# Designing a nanobody against carbon storage regulator

The target is carbon storage regulator from Alphaproteobacteria, possibly a single domain of it: MALILGVKIGDVVDVAERWVAVLSIDTRESATLIGSGGQKITVSSDQMTQVAPDVWIGLGPDAATSRLRLVFDAPRHIPITRRHD

The starting nanobody, numbered sequentially rather than by an antibody scheme: EVQLVESGGGLVQPGGSLRLSCTASGMSFRILAMGWYRQAPGNQRELAATILSNGKALYADSVKGRFTISRDKNTVYLQMNSLKPEDTAVYYCHLIARIPSGRILDYWGQGTQVTVSS

Backbone model:
Amino acid sequence: MALILGVKIGDVVDVAERWVAVLSIDTRESATLIGSGGQKITVSSDQMTQVAPDVWIGLGPDAATSRLRLVFDAPRHIPITRRHD
Amino acid sequence: EVQLVESGGGLVQPGGSLRLSCTASGMSFRILAMGWYRQAPGNQRELAATILSNGKALYADSVKGRFTISRDKNTVYLQMNSLKPEDTAVYYCHLIARIPSGRILDYWGQGTQVTVSS
């Protein structure tokens, strides 16, 4: 299953009992996140990165200068939600 | 070269408080995230708290309501209240920064021991 979320710097996305937070938008094709386990996560348009069991994250098309789209590939039973600000 | 200087650890009784501090110094850099990770014997290193460049604070569930993270320029503070024996660990300052070259690097302190014991 693929889920696309629009995010900006400072947004947090909960992935079941874990989370990732957006630290910076580095290029139109890459961004840097921090995971709840302390890992620095690079997301890009050309690869998917595992952030939890069965959960993969990538960068969606058309990233803007201050917002980007994260693509999550995960089973439907795993809750993935952007935290309300 | 960035250096992290930690302080504030020690031995306290259950219910006590400690305040940790960590200062990042050295070359010019922009802080993306700065905070504290902890490791107890036999366990993996885990997040305690981190503060993002926009001031948003993130906490492990096990410390919410008891720990407060704050940052003033290049110094991060962790106020630890209502300490429990399970908070016993080495606490490591962690910095994710953008350096002048544009690279994003992470830095770790040497750690400070916090022991909560009767």
């Amino acid at each position: 299953m693929a889920l696309i979320l629009g995010v900006k710097i400072g947004d947090v996305v909960d992935v079941a009992e874990r989370w990732v937070a957006v630290l910076s938008i580095d290029t139109r094709e890459s961004a840097t996140l921090i995971g709840s386990g302390g890992q620095k996560i690079t997301v890009s348009s050309d690869q998917m990165t595992q952030v939890a069991p069965d959960v993969w994250i990538g960068l969606g098309p058309d990233a803007a200068t201050s917002r980007l789209r994260l693509v999550f590939d995960a089973p439907r039973h795993i809750p993935i939600t952007r935290r309300h600000d | 070269e960035v250096q992290l200087v930690e302080s504030g650890g020690g031995l306290v009784q259950p219910g006590g408080s400690l305040r940790l501090s960590c200062t990042a110094s050295g070359m010019s850099f922009r802080i993306l995230a700065m905070g504290w990770y902890r490791q107890a014997p036999g366990n993996q290193r885990e997040l305690a708290a981190t503060i993002l460049s926009n001031g948003k604070a993130l906490y492990a569930d096990s410390v919410k309501g008891r720990f407060t993270i704050s940052r003033d320029k290049n110094t991060v503070y962790l106020q630890m209240n209502s300490l429990k024996p399970e908070d016993t660990a080495v606490y490591y300052c962690h910095l994710i920064a953008r350096i002048p070259s544009g690279r994003i690097l992470d830095y770790w302190g040497q750690g400070t021991q916090v022991t909560v014991s009767s």

All structures and binding effects described here are computed predictions, not laboratory measurements.

## CDR3 and CDR2 across the target's strands

Is the target predicted to be bound less tightly after D106→Y in the binder's CDR3?

Result: Yes, far less tightly. D106 only grazes the target's K40, and with tyrosine the binder has no reliable modelled placement. Losing a negative charge near that lysine may matter. The starting design remains the parent sequence.

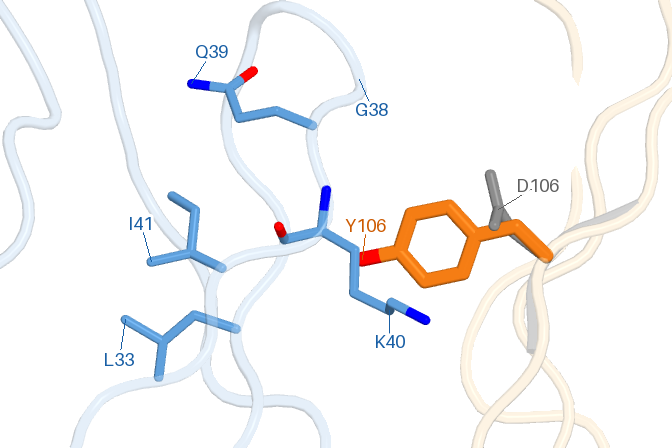
D106→Y near the target's G38 and K40, overlaid on the parent's pose, with the old side chain gray, the new one orange and target residues blue. Here and below, any dashes link polar atoms that lie close in one sampled model; the discussion ignores those that don't recur across predictions.

How does L58→S in CDR2 fare in the prediction: better binder, worse binder or equivalent?

Result: A much worse binder. L58 rests against the target's V12 and W19, whereas the serine design finds no dependable pose. A small polar side chain probably cannot cover this hydrophobic patch.

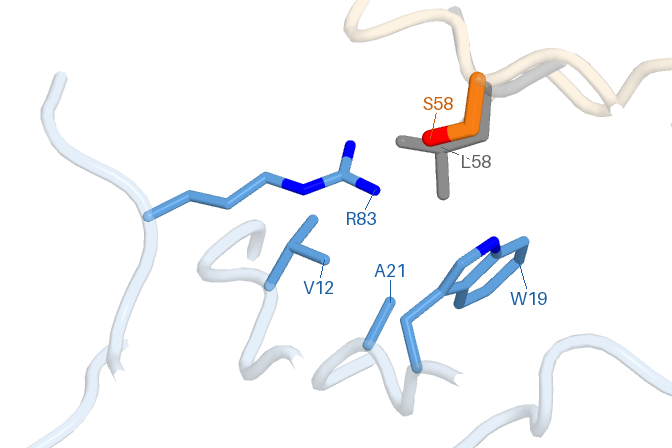
L58→S, overlaid on the parent's pose, with the target's V12 and W19.

Does I96→V in CDR3 outperform the parent sequence in predicted binding?

Result: No, it is on par. Isoleucine touches the target's L23 and I34, while the shorter valine reaches only L23. New binder contacts with the target's G35 and G38 may compensate. I96 stays.

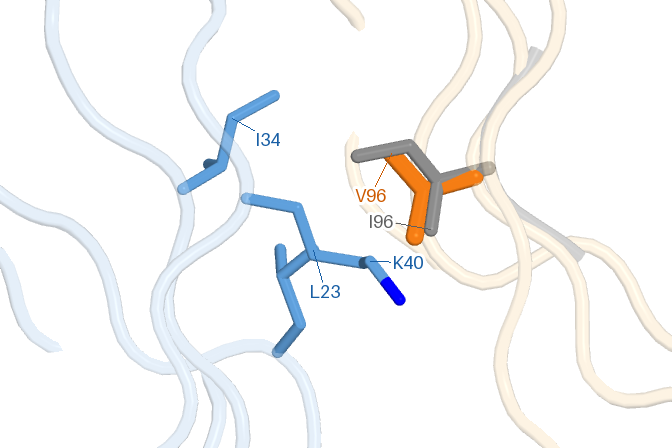
I96→V beside the target's L23 and I34.

Is it true or false that K56→R in CDR2 strengthens predicted binding?

Result: True, binding improves. Arginine keeps lysine's hydrogen bond to the target's G10 backbone, and adds packing against V12 and a salt bridge to D85. Its broad, charged tip seems suited to serving several partners at once. This design becomes the parent sequence.

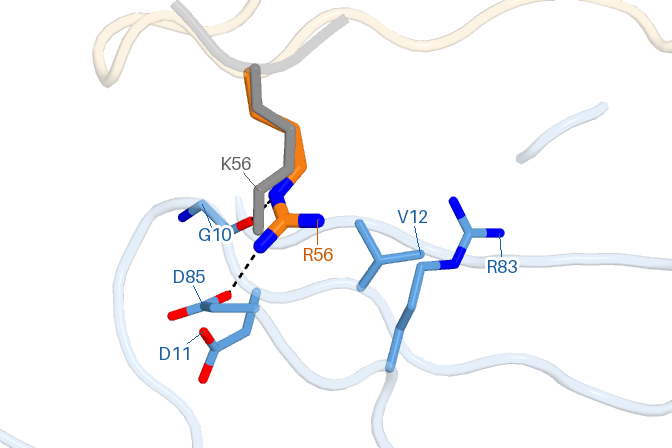
K56→R among the target's G10, V12 and D85.

## The CDR3 loop and its base

Would swapping the parent sequence for the R103→P design improve predicted binding?

Result: No, it is a lateral change. Neither residue makes lasting contact with the target, which may be why this CDR3 position tolerates such different chemistry. The change is set aside.

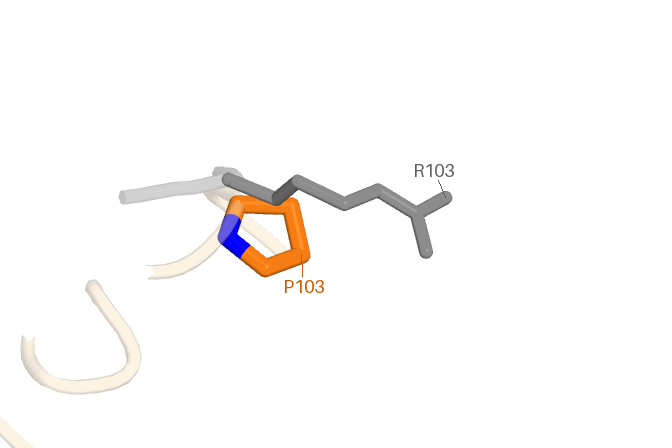
R103→P, with no target residue near enough to draw.

Which tag fits the predicted binding of S28→D/R103→P/I104→V: better, worse or tie?

Result: Better. Positions 28, in CDR1, and 103 stay clear of the target. V104 retains the backbone hydrogen bond to the target's K40 but gives up packing on T32, and the binder's D106 loses a salt bridge to K40. Meanwhile, the binder's Y37 and H94 gain contacts with the target's G37 and G38.

These mixed shifts do not clearly explain the gain, and no single change can claim it. All three enter the parent sequence.

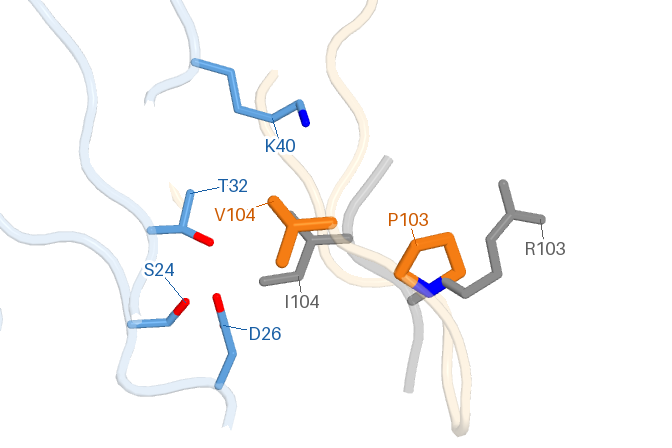
I104→V and R103→P, with the target's T32 and K40.

Is the target expected to be bound less tightly after H94→S, at the base of CDR3?

Result: No, more tightly. Histidine lies against the target's G38, while serine has no stable contact. The binder's L47 now meets G38 and its D106 regains the salt bridge to K40, although contacts with the target's L23 and G37 fade. Removing the ring may let the surfaces settle together more comfortably. S94 joins the parent sequence.

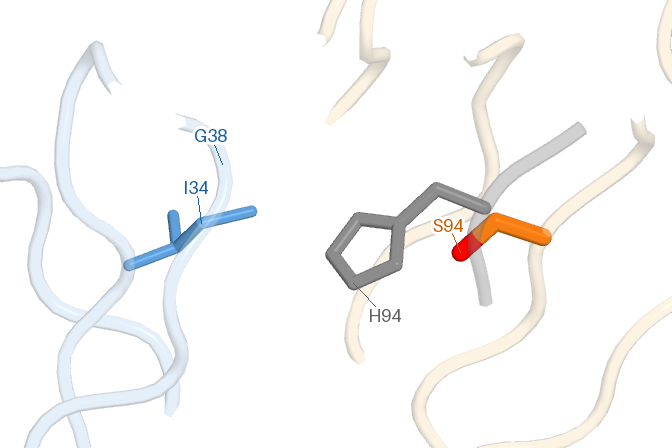
H94→S near the target's I34 and G38.

## Around the target's G10 and L23

Is L52→I in CDR2 modelled as a better, worse or equivalent binder?

Result: Equivalent. Both side chains sit against the target's G10, and isoleucine also reaches L23. Either branched hydrophobic residue appears to fit, and the extra contact brings no evident benefit. L52 stays.

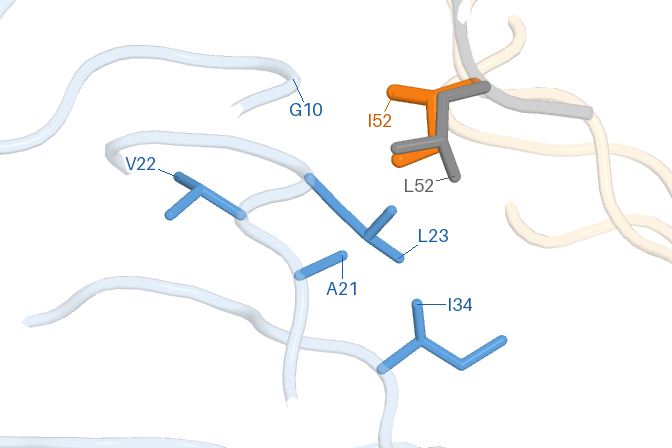
L52→I between the target's G10 and L23.

Is it correct that N54→Y/I96→L/V104→E outperforms the parent sequence in predicted binding?

Result: Incorrect; it falls far behind. Binder position 54 shifts from the target's G10 to I9, and position 96 from L23 to K40. E104 hydrogen-bonds to the target's S24 and T32 but brings a negative charge close to D26. The hydrogen bond and salt bridge from positions 104 and 106 to K40 both vanish. Charge repulsion and displaced packing could each contribute.

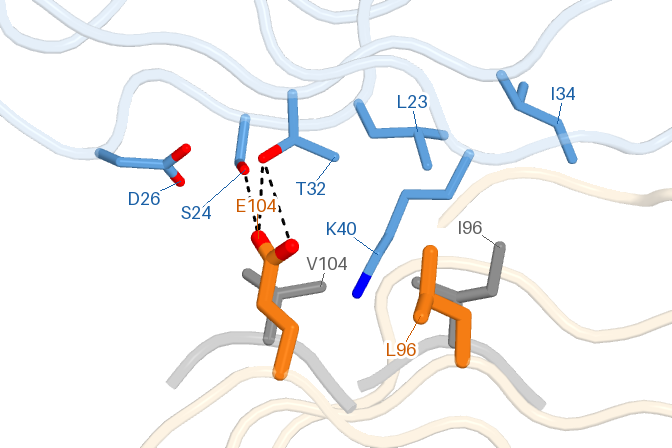
V104→E and I96→L with the target's L23, D26, T32 and K40.

True or false: does A33→S/L52→M/R56→F strengthen modelled binding?

Result: False; binding gets much weaker. S33, in CDR1, and M52 both gain packing against the target's L23. F56 touches the target's V12 and D85, but its ring cannot supply arginine's hydrogen bond to G10 or salt bridge to D85. The binder's D106 also loses its salt bridge. Added packing seems a poor trade for these polar links.

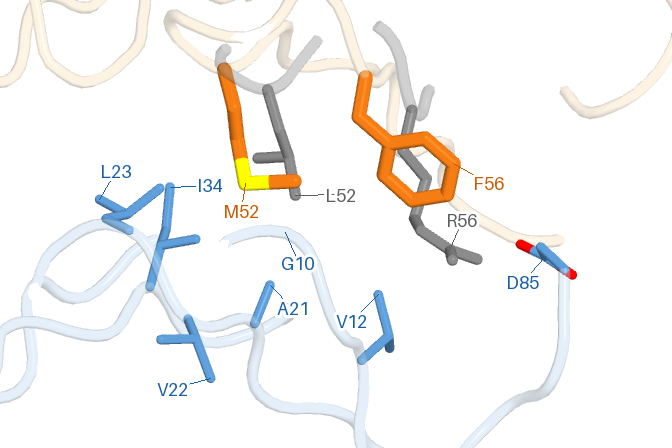
R56→F and L52→M with the target's G10, V12, L23 and D85.

## Charged contacts and the surrounding loops

Would adopting R30→T/P100→A/D106→E improve our predicted hit against the target?

Result: No, it is a sideways move. Binder positions 30 and 100 have no persistent target contact before or after. E106 only brushes the target's G38 and K40, so the salt bridge goes, as does V104's backbone hydrogen bond. The contacts do not explain why this costs so little. The parent sequence stands.

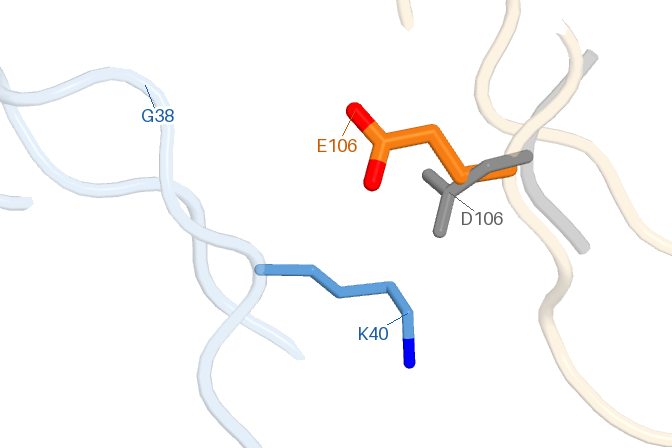
D106→E near the target's G38 and K40.

Should A33→N/R56→K/R98→K be tagged better, worse or tie for predicted binding?

Result: Worse. N33 gains packing on the target's L23. K56 holds on to the target's G10 and D85 but not V12, and K98 loses arginine's salt bridge to the target's D26. Both lysines preserve the charge, which suggests that arginine's reach and shape also matter, though the three changes share the outcome.

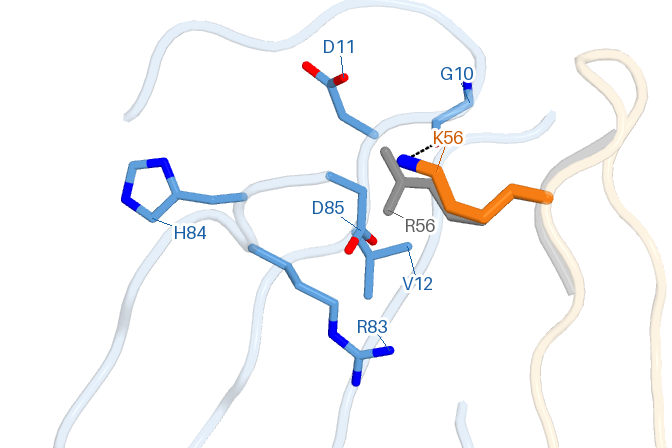
R56→K beside the target's G10, V12 and D85.

Will the target be bound less tightly in the model after R56→T/S94→H/D106→E?

Result: Yes, far less tightly. The short T56 only skims the target's G10 and V12, with no hydrogen bond to G10 or bridge to D85. H94 makes no lasting contact, and E106 touches the target's K40 without a salt bridge. Losing arginine's network is a plausible cause, and restoring histidine also undoes an earlier gain.

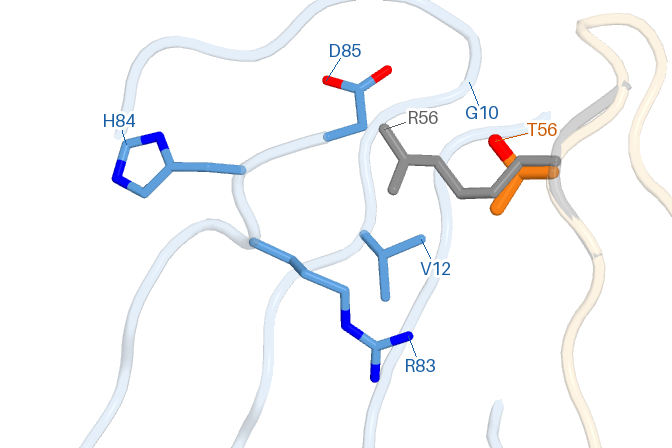
R56→T with the target's G10, V12 and D85.

Does the prediction make L32→D/N54→Y/Y59→L a better, worse or equivalent binder?

Result: A much worse binder. In the parent sequence, L32 lies on the target's S24, N54 lies on G10, and Y59 grazes W19. The new design has no trustworthy pose, so its contacts cannot be read. Placing a charge at the packed position 32 may be costly, as may a bulky ring at 54.

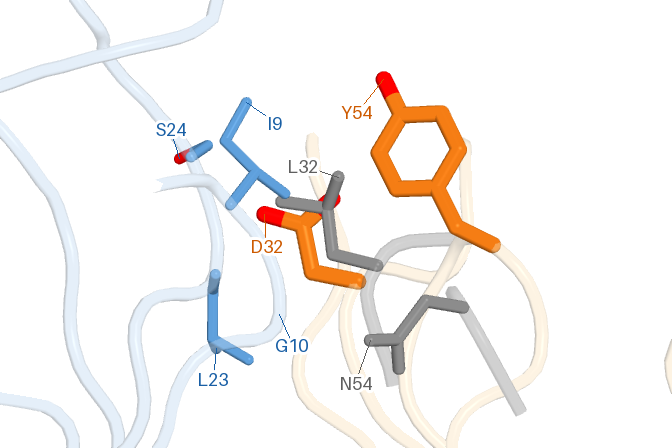
N54→Y and L32→D with the target's I9, G10, L23 and S24.

## The K40 and G10 sides of the interface

Does D106→E on its own outperform the parent sequence in predicted binding?

Result: No, performance is on par. Glutamate again makes only glancing contact with the target's G38 and K40, and V104's backbone hydrogen bond is lost. A nearby negative charge may be enough even without a steady salt bridge. D106 stays.

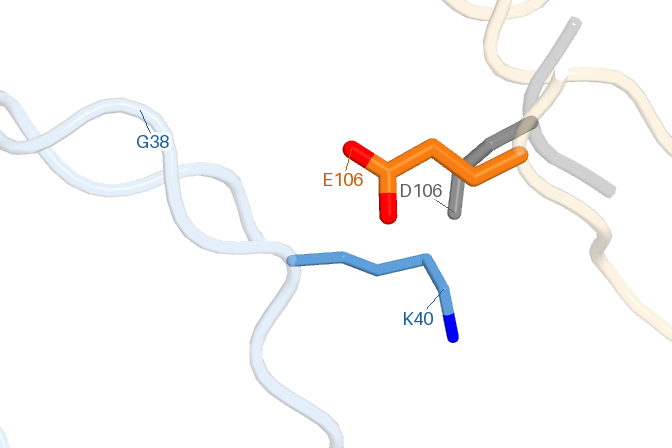
D106→E beside the target's G38 and K40.

Is it true that V104→W strengthens computed binding?

Result: False; binding gets weaker. Tryptophan hydrogen-bonds to the target's T32 and lies against T32 and K40. However, the backbone hydrogen bond to K40 disappears, and the binder's D106 no longer packs against that lysine. The large ring may crowd this edge of the interface.

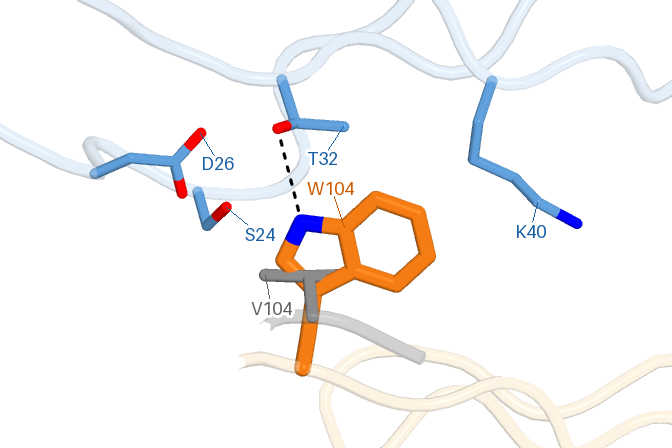
V104→W beside the target's T32 and K40.

Would replacing the parent sequence with the N54→D design improve predicted binding?

Result: No, it is a setback. Asparagine nestles against the target's G10, while aspartate hardly reaches it. Since the two are similar in size, the likely problem is a charge that prefers water to close contact with glycine.

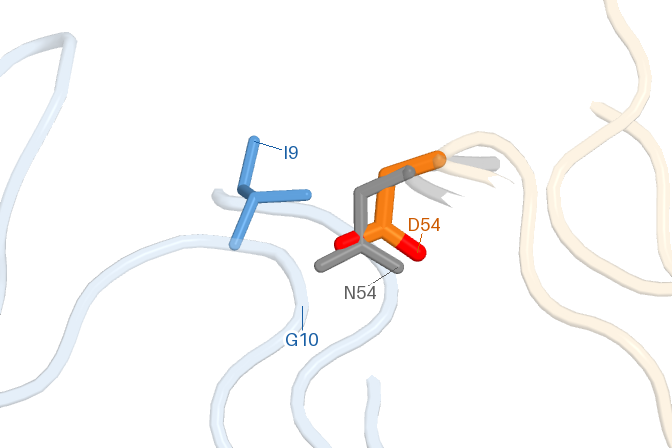
N54→D next to the target's I9 and G10.

Which tag does the prediction give D106→G: better, worse or tie?

Result: Worse, by a wide margin. Glycine loses both the packing and the salt bridge with the target's K40, and binder contacts shift elsewhere, with L32 leaving S24 and L47 leaving G38. With tyrosine also poor and glutamate tolerated, the acidic group looks important, though glycine may also loosen the loop.

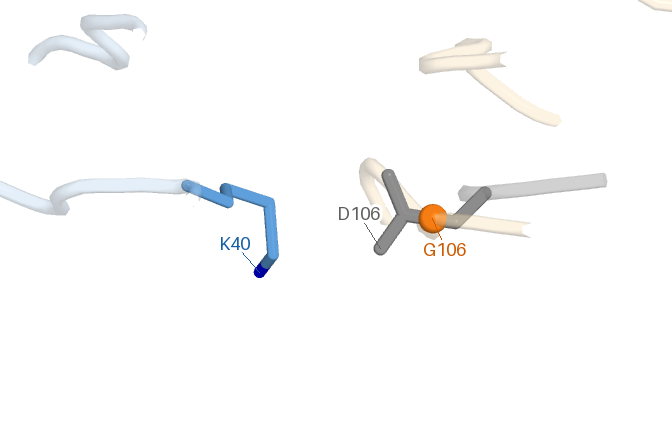
D106→G near the target's K40.

Is the target predicted to be bound less tightly after I96→L/R98→Y/L105→D?

Result: Yes, less tightly. L96 moves from the target's L23 to K40, and Y98 loses the salt bridge to D26. D105 only brushes the target's K40, as leucine did, while the binder's D106 loses its hold there. The missing charge pairs may explain the decline, but no change is isolated.

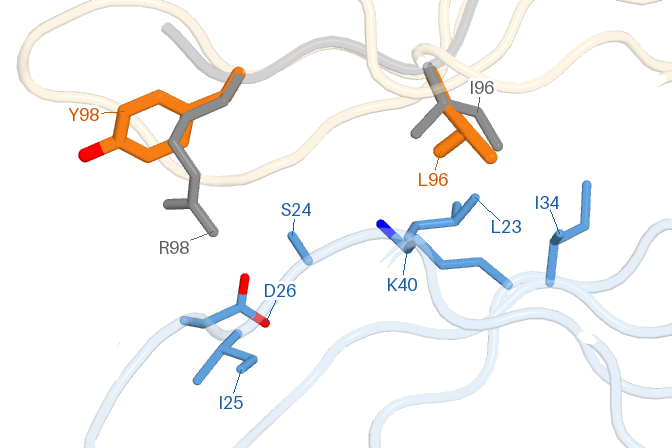
I96→L and R98→Y with the target's L23, D26 and K40.

## What the target wants from a binder

The best design carries S28→D/K56→R/H94→S/R103→P/I104→V. It has a confidently modelled interface and is predicted to bind far better than the starting nanobody.

Its sequence: EVQLVESGGGLVQPGGSLRLSCTASGMDFRILAMGWYRQAPGNQRELAATILSNGRALYADSVKGRFTISRDKNTVYLQMNSLKPEDTAVYYCSLIARIPSGPVLDYWGQGTQVTVSS

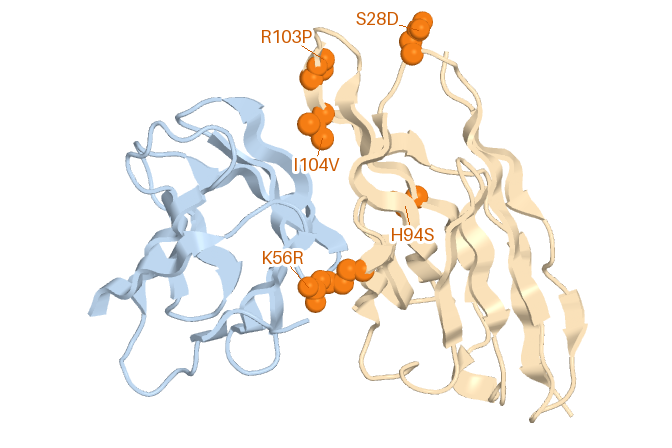
The final complex, with the target pale blue, the binder pale orange and side chains that differ from the start as orange spheres.

In CDR2, the predictions favor arginine at binder position 56, linking the target's G10, V12 and D85, and leucine at 58 over V12 and W19. Beside the target's G10, they favor leucine or isoleucine at 52 and neutral asparagine at 54.

In CDR3, they favor a small serine at 94, isoleucine or valine at 96 against the target's L23, a compact hydrophobic residue at 104, and an acid at 106 near K40. R98, paired with the target's D26, and L32, on S24, look worth keeping, although they were only changed alongside other residues. The framework's Y37 and L47, which cover the target's G38 and W19, were never varied.

The predictions argue against serine at 58, aspartate at 54, tryptophan at 104, and removing the negative charge at 106. Extra contacts alone are a poor guide, since several designs gain packing and still lose predicted binding.